The target is a ribonuclease P protein component from Planctomycetota.

Target sequence: MNDTIHTNTSLKKEQRLRKRKDFEKVFEEGTVFRCKNLNAYVLPNSLDFSRIGLVTGKKVGHAVERNRIRRLLRECFRLNKALLGPGLDVVLVAKKGFPTTFSGAEEEFKRLIGRLKIQRKSG

Starting antibody Fv, with the heavy and light chains each numbered sequentially: VH: EVQLQQSGAELVKPGASVKLSCKASGYTDDSYIIYWVKQRPGQGPEWIGEINPEFGFTKFNEKFKSKATLTVDKSSSTAYIQLSSLTSEDSAVYYCSSSGDDDPTSDAFHYWGQGTTLTVSS VL: DVVMTQTPKFLLVSAGDRVTITCKASQSVFEELAWYQQKPGQSPKLLIYYVSTRHTGVPDRFTGSGYGTDFTFTISAVQAEDLAVYFCQQSFITPMTFGGGTKLEIK

Folding the sequences together gives this model.
């Protein structure tokens, strides 16, 4: 079998959490995983793919900085969603001090995903 | 600087409900998290749940999900816990606590109110 | 739920002694661990978070170390005002959980 490495890096509309009810469900029912600069709320879904929601609070920065961080996190998810795997609704909450460079943001994103994968395998 | 001021002691009968308050002051904005903690004599603290005043989202320890309701009044910077269907097992000191304004990367319980003693007695 | 097991449960020491309290988590909590002091009749007070970062105003005789599942809290030279119950607490994964406490008494 030709095992060509295809990383689908597109971020489709259905892969985003957009409705407030979907965010509230993930916050209420999801498991929280915490890191220094980024927290994740994670709720299994019944889909063949994972969905992402992004939250940036006032302490993260002004509107321009918050928009930049959201863009960085969307980029991280888009490029690394294979690492997360399917079947999860994930809300990422950026905290003050979250990196404003792609390399820093990706390091934090991958750290969180690594912790999630360890917890899922052990539980 | 940062302070959490809780409401006074309550003596209530079994089956009643009670609403306890926690007024926050000295924060630079409303992005902190308010935690609620129960502590019975001779026992370690138990996390009841939390509320994020900025977004209004709540999270509960499953153990307390049917017992407690968390709300916040942003205009007065006051958080509330309502405890329903009270029994003697709900007799405890209830603390509010918050994340750090001085280190917003931390989710530890940086600041604590003085506690509210709830006594449920016939 | 992550179970936080503290040892010992009780210590009786003399002023100036070095005190060591351990906290073991039932699964890795990485560096998301804090230590609290609760003096008689008072609310808990944060001493250390992120394993080893002292909260503002906490004397340097209080230190913490560890990672993952095994954590240590140390008072290098105990003072009379350190009489309290000490708790560890993990904040990595919900529900957030505390240790059962270590009661420290001074002769």
């Amino acid at each position: 079998m030709n095992d060509t490495i295809h990383t689908n890096t597109s971020l489709k509309k259905e892969q985003r959490l957009r409705k407030r009810k979907d965010f509230e469900k993930v916050f209420e029912e999801g498991t929280v995983f915490r890191c220094k600069n980024l927290n994740a709320y994670v709720l299994p879904n019944s889909l063949d793919f994972s969905r992402i929601g992004l939250v940036t609070g006032k302490k993260v920065g002004h509107a321009v900085e918050r928009n930049r961080i959201r863009r960085l996190l969307r980029e991280c998810f888009r490029l690394n969603k294979a690492l997360l795997g399917p079947g999860l609704d994930v809300v990422l909450v950026a905290k003050k001090g979250f990196p404003t460079t792609f390399s820093g943001a990706e390091e934090e994103f991958k750290r969180l995903i690594g912790r999630l994968k360890i917890q899922r395998k052990s539980g | 600087e940062v302070q959490l001021q809780q409401s006074g002691a309550e003596l209530v009968k079994p089956g009643a409900s009670v609403k306890l308050s926690c007024k926050a002051s000295g924060y630079t904005d409303d992005s902190y998290i308010i935690y609620w903690v129960k502590q019975r004599p001779g026992q370690g603290p138990e996390w009841i749940g939390e509320i994020n005043p900025e977004f209004g989202f709540t999270k509960f320890n499953e153990k307390f999900k049917s017992k407690a309701t968390l709300t916040v009044d942003k205009s007065s910077s006051t958080a509330y816990i309502q405890l329903s269907s009270l029994t003697s097992e709900d007799s405890a000191v209830y603390y509010c606590s918050s994340s750090g304004d001085d280190d917003p990367t931390s989710d530890a319980f940086h600041y604590w109110g003085q506690g509210t003693t709830l006594t449920v007695s016939s | 739920d992550v179970v936080m097991t503290q040892t010992p449960k009780f210590l009786l020491v003399s002023a100036g002694d070095r005190v060591t309290i351990t906290c073991k988590a039932s699964q890795s909590v990485f560096e998301e661990l804090a230590w609290y002091q609760q003096k008689p009749g008072q609310s808990p007070k944060l001493l250390i978070y992120y394993v080893s970062t002292r909260h503002t105003g906490v004397p340097d005789r209080f230190t913490g170390s560890g990672y993952g599942t095994d954590f240590t809290f140390t008072i290098s030279a105990v003072q009379a005002e350190d009489l309290a119950v000490y708790f560890c607490q993990q904040s990595f994964i919900t529900p957030m959980t505390f240790g059962g406490g270590t009661k420290l008494e001074i002769k």

Every structure and every effect on binding described here comes from computation, not measurement.

## Variant 1: heavy 58, light 96

What happens on changing heavy Thr58 to Lys and light Met96 to Trp?

Result: The pair is predicted to stabilize the complex greatly and becomes the incumbent. In CDR-L3, Met96 rests against target Arg34, while the broader Trp ring covers Val32 too, plausibly burying more surface. Heavy Lys58 adds a backbone hydrogen bond to target Glu28. Target Arg34 also gains hydrogen bonds from heavy Tyr35 and the heavy Asp107 backbone, but loses its salt bridge with heavy Glu50. Either substitution could drive the gain.

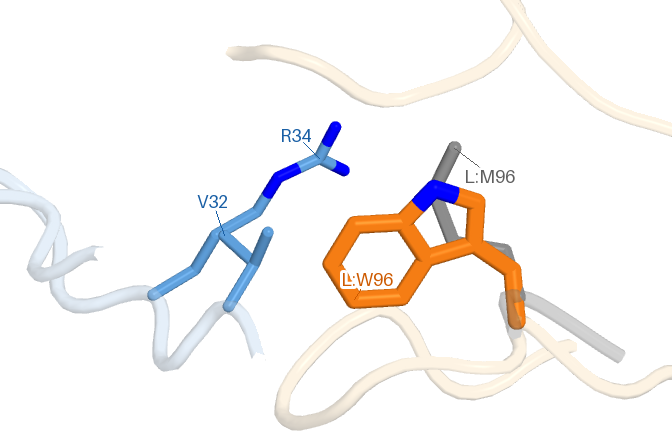
Light Met96 to Trp beside target Val32 and Arg34, with the old side chain gray, the new one orange and the target blue. In every panel, a dashed line is a polar contact in that particular model; the description keeps to bonds found in a majority of the models.

## Variant 2: heavy 101, light 94

How does the incumbent respond to heavy Asp101 to Gln with light Thr94 to Ser?

Result: Predicted binding is improved, and both are carried forward. Gln101 in CDR-H3 gives up a salt bridge to target Lys59, while light Ser94 holds target Val32 just as Thr did, through packing and backbone bonds. Neither explains the gain directly. It may come from elsewhere, as heavy Glu50 regains target Arg34 and heavy Glu54 bonds to the backbone of target Lys58.

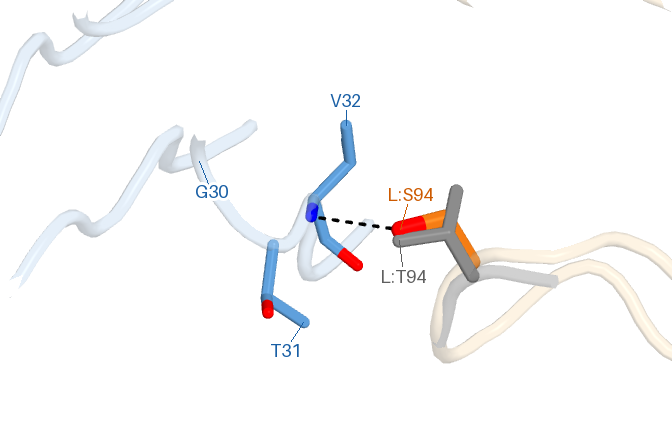
Light Thr94 to Ser, with target Gly30, Thr31 and Val32.

## Variant 3: heavy 57, light 94

What follows from heavy Phe57 to Ile and light Ser94 to Asn?

Result: This variant is expected to reduce affinity sharply and is dropped. No reliable binding mode emerges, so its contacts are unknown. In the incumbent, Phe57 in CDR-H2 lies against target Phe27 and light Ser94 against target Val32, and either fit could be upset.

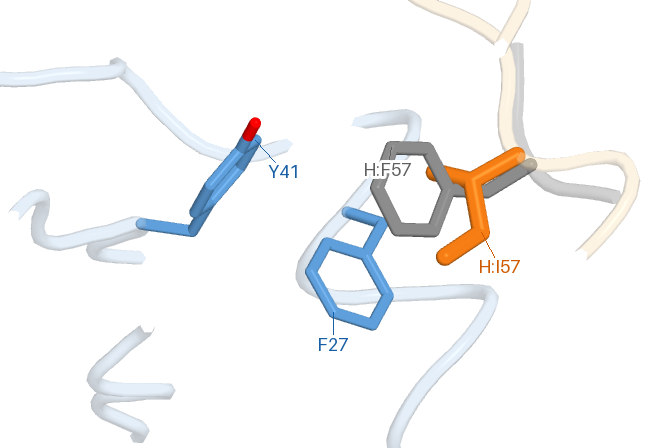
Heavy Phe57 to Ile, overlaid on the earlier pose near target Phe27 and Tyr41.

## Variant 4: heavy 31 and 59

What about heavy Ser31 to Asn together with heavy Lys59 to Asp?

Result: Predicted binding is greatly reduced, so the incumbent stays. Heavy Lys59 lies along target Val32 and hydrogen-bonds to the backbone of target Glu28 and Gly30. Asp is shorter and cannot donate to those carbonyls, and it hardly reaches them. Heavy Asn31 also loses the packing Ser had with target Lys59, and heavy Asp30 loses its salt bridge to target Lys58.

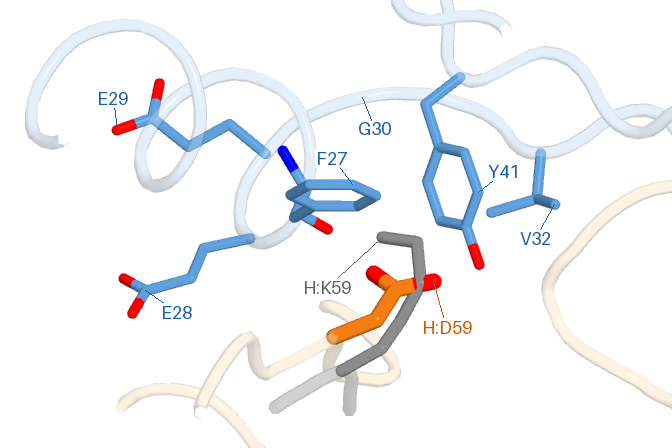
Heavy Lys59 to Asp, with target Phe27, Glu28, Gly30 and Val32.

## Variant 5: heavy 57 and 58

How does heavy Phe57 to Ile fare alongside heavy Lys58 to Arg?

Result: The combination is predicted to destabilize the complex severely and is set aside. Ile57 still meets target Phe27, and Arg58 makes no lasting contact where Lys only grazed the target. The contacts say little, though a branched side chain may be a poor stand-in for a flat ring against Phe27.

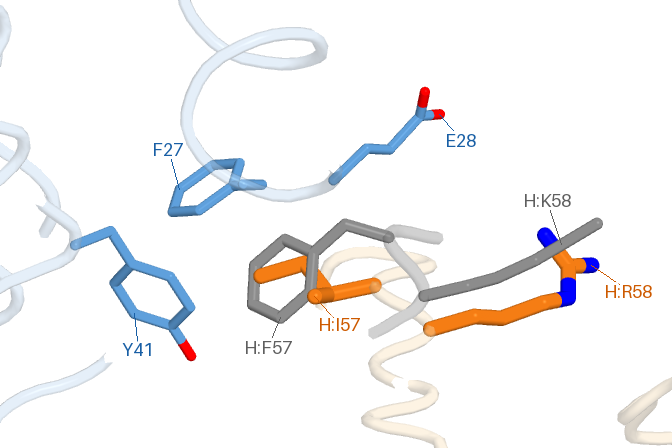
Heavy Phe57 to Ile and Lys58 to Arg, near target Phe27, Glu28 and Tyr41.

## Variant 6: heavy 57 and 105

What comes of heavy Phe57 to Asn plus heavy Thr105 to Ala?

Result: Expected affinity falls steeply, and the incumbent holds. The variant cannot be placed on the target with confidence. Asn removes the ring that meets target Phe27, while Ala alters a CDR-H3 residue whose backbone bonds to target Lys95. Every replacement of Phe57 so far accompanies a large loss, which suggests the ring matters, although it never changes alone.

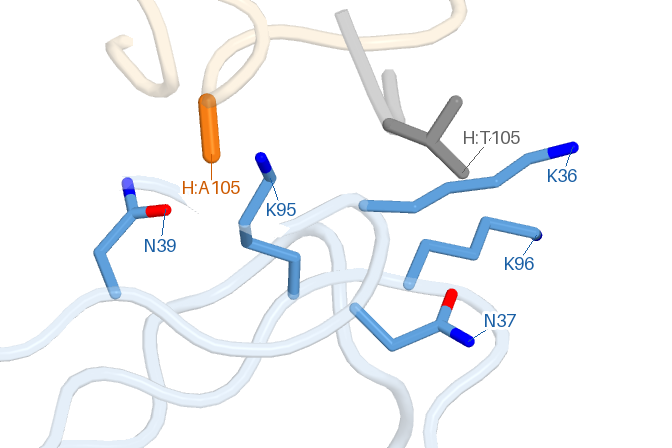
Heavy Thr105 to Ala, overlaid on the earlier pose near target Lys36, Lys95 and Lys96.

## Variant 7: heavy 35, light 96

What is the effect of heavy Tyr35 to Leu with light Trp96 to Tyr?

Result: A large reduction in binding is predicted, and neither is kept. Light Tyr96 still covers target Val32 and Arg34, and even hydrogen-bonds to the latter. But Leu35 in CDR-H1 has no hydroxyl to offer Arg34, and the backbone bond from heavy Asp107 disappears too. The new bond apparently fails to make up for the disturbed network.

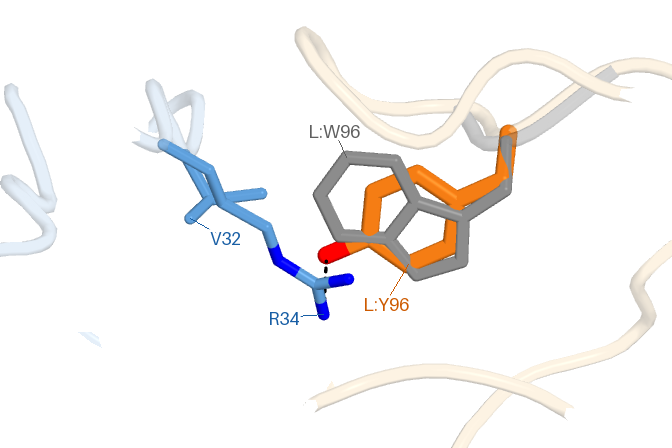
Light Trp96 to Tyr, with target Val32 and Arg34.

## Variant 8: heavy 30, 35 and 50

What if the heavy chain takes Asp30 to Asn, Tyr35 to Lys and Glu50 to Lys?

Result: These are predicted to destabilize the complex strongly and are discarded. There is no dependable pose to inspect. Heavy Tyr35 and Glu50 both engage target Arg34 in the incumbent, so lysines there probably replace attraction with repulsion. Asn30 also removes the charge that pairs with target Lys58.

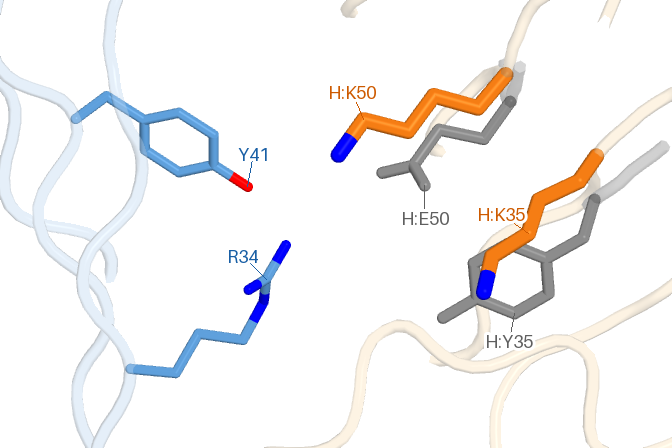
Heavy Glu50 to Lys and Tyr35 to Lys, with target Arg34 and Tyr41.

## Variant 9: heavy 30 and 55

Where do heavy Asp30 to Ile and heavy Phe55 to Met lead?

Result: Predicted binding is essentially unchanged, and the incumbent remains. Ile30 forfeits the salt bridge to target Lys58. Met55 keeps contact with target Val55 and reaches Phe27, while giving up Gly57 and a backbone bond to Arg20. Unless the effects cancel, that salt bridge is dispensable and a flexible hydrophobic side chain can serve at heavy 55.

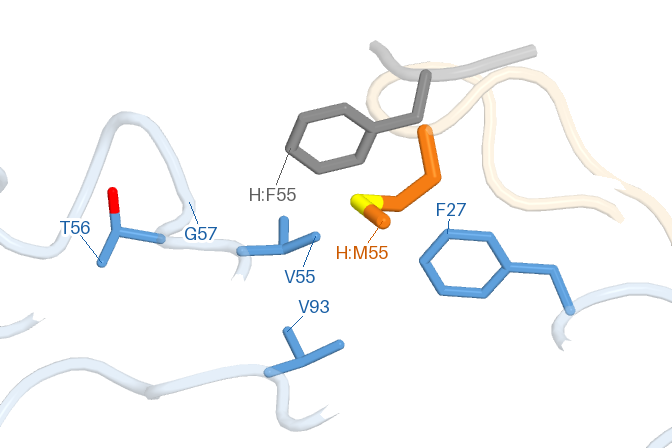
Heavy Phe55 to Met, with target Phe27, Val55 and Gly57.

## Variant 10: light 92 and 94

What do light Phe92 to Tyr and light Ser94 to Thr do?

Result: They are expected to reduce affinity substantially and are not adopted. The contacts do not show why: Tyr92 retains target Phe33, Arg115 and the backbone bond with Arg34, and Thr94 retains Val32. Thr is compatible with this pose in earlier designs, so the added hydroxyl on light 92 is a suspect, though an unproven one.

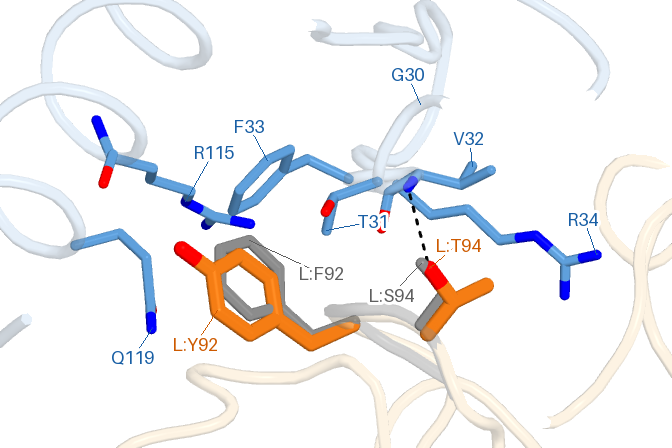
Light Phe92 to Tyr and Ser94 to Thr, with target Val32, Phe33, Arg34 and Arg115.

## Variant 11: heavy 105, light 51 and 91

How do heavy Thr105 to Ser, light Val51 to Thr and light Ser91 to Gly play out?

Result: The trio is expected to enhance affinity and becomes the new incumbent. Heavy Ser105 keeps the backbone bond to target Lys95, light Thr51 stays clear of the target, and light Gly91, like Ser, only brushes Arg34. Light Glu32 stops packing against that arginine. Smaller side chains may let the loops settle, but no new contact accounts for the gain.

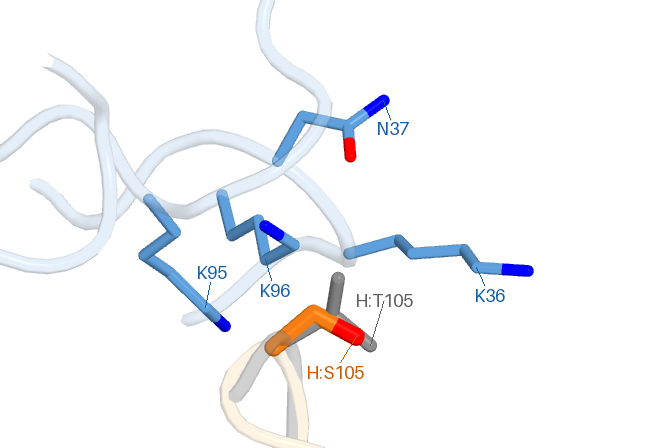
Heavy Thr105 to Ser, with target Lys36, Asn37, Lys95 and Lys96.

## Variant 12: heavy 101, light 96

What happens with heavy Gln101 to Tyr and light Trp96 to Gln?

Result: Predicted binding is reduced, leaving the incumbent in place. Light Gln96 still touches target Arg34 but loses Val32, and the heavy Tyr35 bond to Arg34 goes too. Heavy Tyr101 merely skims the target. The pattern is consistent with Trp96 supplying useful hydrophobic cover.

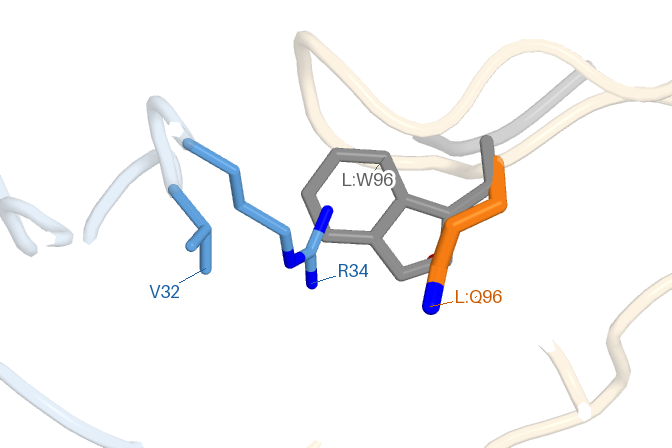
Light Trp96 to Gln, with target Val32 and Arg34.

## Variant 13: heavy 35 and 105, light 28

What about heavy Tyr35 to Arg, heavy Ser105 to Ala and light Ser28 to Gly?

Result: The set is predicted to destabilize the complex and is rejected. Heavy Arg35 puts a positive charge beside target Arg34, which loses its salt bridge with heavy Glu50. Backbone bonds from heavy 105 to target Lys95 and from light 28 to target Gln119 also vanish. Repulsion is a likely contributor.

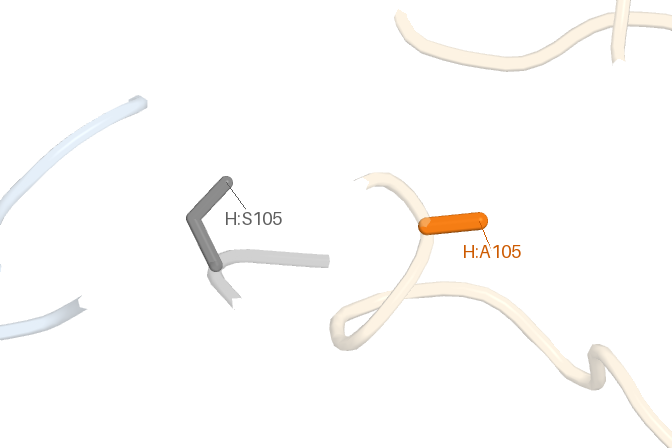
Heavy Ser105 to Ala, with the old binder overlaid on the new pose and no target residue near enough to draw.

## Variant 14: heavy 100, light 31

What follows from heavy Gly100 to Pro and light Glu31 to Leu?

Result: Expected affinity drops, and the incumbent stands. Leu31 in CDR-L1 cannot keep the salt bridge Glu makes with target Arg115. Heavy Pro100 remains at the edge of target Lys59 but may constrain CDR-H3. Heavy Tyr35 and Glu50 both release target Arg34, so the cost may extend beyond the substituted sites.

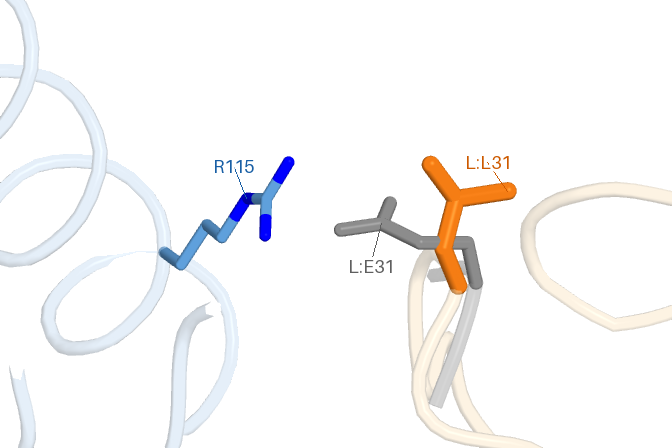
Light Glu31 to Leu, with target Arg115.

## Variant 15: heavy 29 and 105, light 91

How does the complex take heavy Asp29 to Ser, heavy Ser105 to His and light Gly91 to Arg?

Result: Binding is predicted to weaken, so none is retained. Light Arg91 presses a like charge against target Arg34, which loses the heavy Tyr35 bond and heavy Asp107 packing, suggesting crowding as well as repulsion. Heavy His105 trades the bond to target Lys95 for contact with Lys36. Heavy Ser29 gives up only a glancing contact.

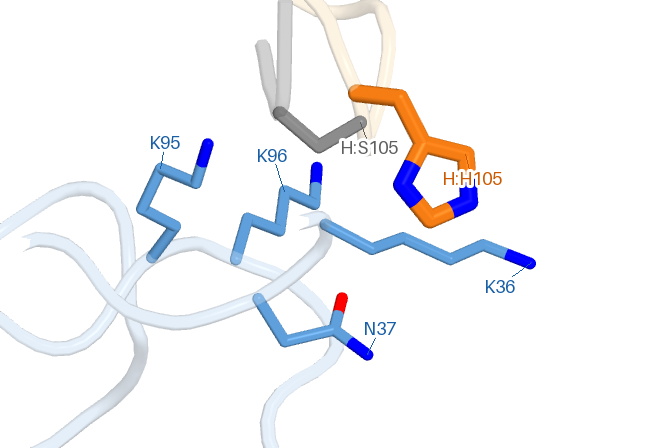
Heavy Ser105 to His, with target Lys36, Asn37, Lys95 and Lys96.

## Variant 16: light 30 and 92

What comes of light Phe30 to Ser and light Phe92 to Met?

Result: Predicted binding is sharply reduced, and the pair is dropped. Both rings lie against target Arg115 in the incumbent. Ser30 scarcely reaches it, and Met92 keeps it but loses target Phe33 and Gln119. A new salt bridge from light Glu32 to Arg115 apparently cannot replace the aromatic packing.

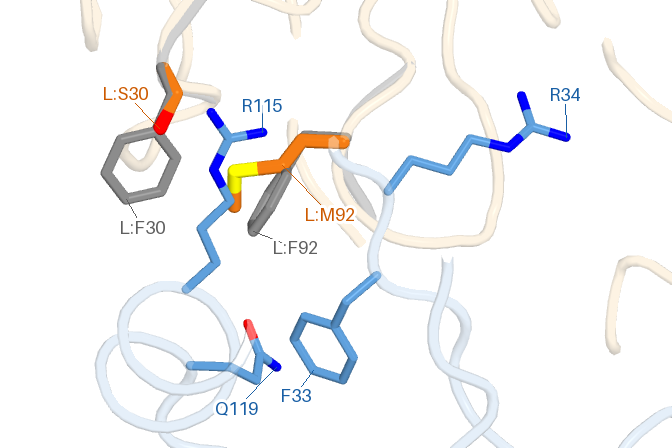
Light Phe92 to Met and Phe30 to Ser, with target Phe33, Arg34, Arg115 and Gln119.

## The resulting design

Variant 11 is the best overall, with a confidently modelled interface and much better predicted binding than the start. It carries heavy Lys58, Gln101 and Ser105, and light Thr51, Gly91, Ser94 and Trp96.

Its sequence: VH: EVQLQQSGAELVKPGASVKLSCKASGYTDDSYIIYWVKQRPGQGPEWIGEINPEFGFKKFNEKFKSKATLTVDKSSSTAYIQLSSLTSEDSAVYYCSSSGQDDPSSDAFHYWGQGTTLTVSS VL: DVVMTQTPKFLLVSAGDRVTITCKASQSVFEELAWYQQKPGQSPKLLIYYTSTRHTGVPDRFTGSGYGTDFTFTISAVQAEDLAVYFCQQGFISPWTFGGGTKLEIK

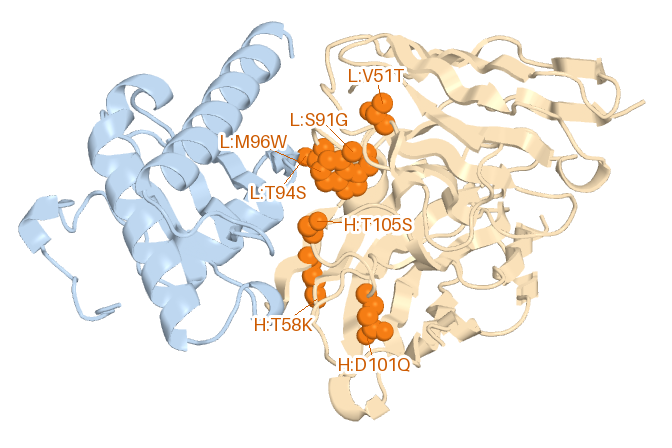
The final complex, with the target pale blue, the binder pale orange and side chains that differ from the start as orange spheres.

## What this target wants

Because substitutions come in groups, each preference is an inference. Above all, the predictions favor surrounding target Arg34 with acids at heavy 50 and 107, Tyr at heavy 35 and Trp at light 96, which also covers target Val32.

Around that center, they favor Phe at heavy 57 against target Phe27, Lys at heavy 59 for the nearby target backbone, and Phe at light 30 and 92 with Glu at light 31 for target Arg115. Small residues suit light 91, light 94 and heavy 105, with the last two making backbone bonds to target Val32 and Lys95. Heavy 30 and 55 appear more forgiving.

The changes to avoid, by these predictions, are positive charge near target Arg34, an acid at heavy 59, and replacement of the rings at heavy 57 and light 30, 92 and 96.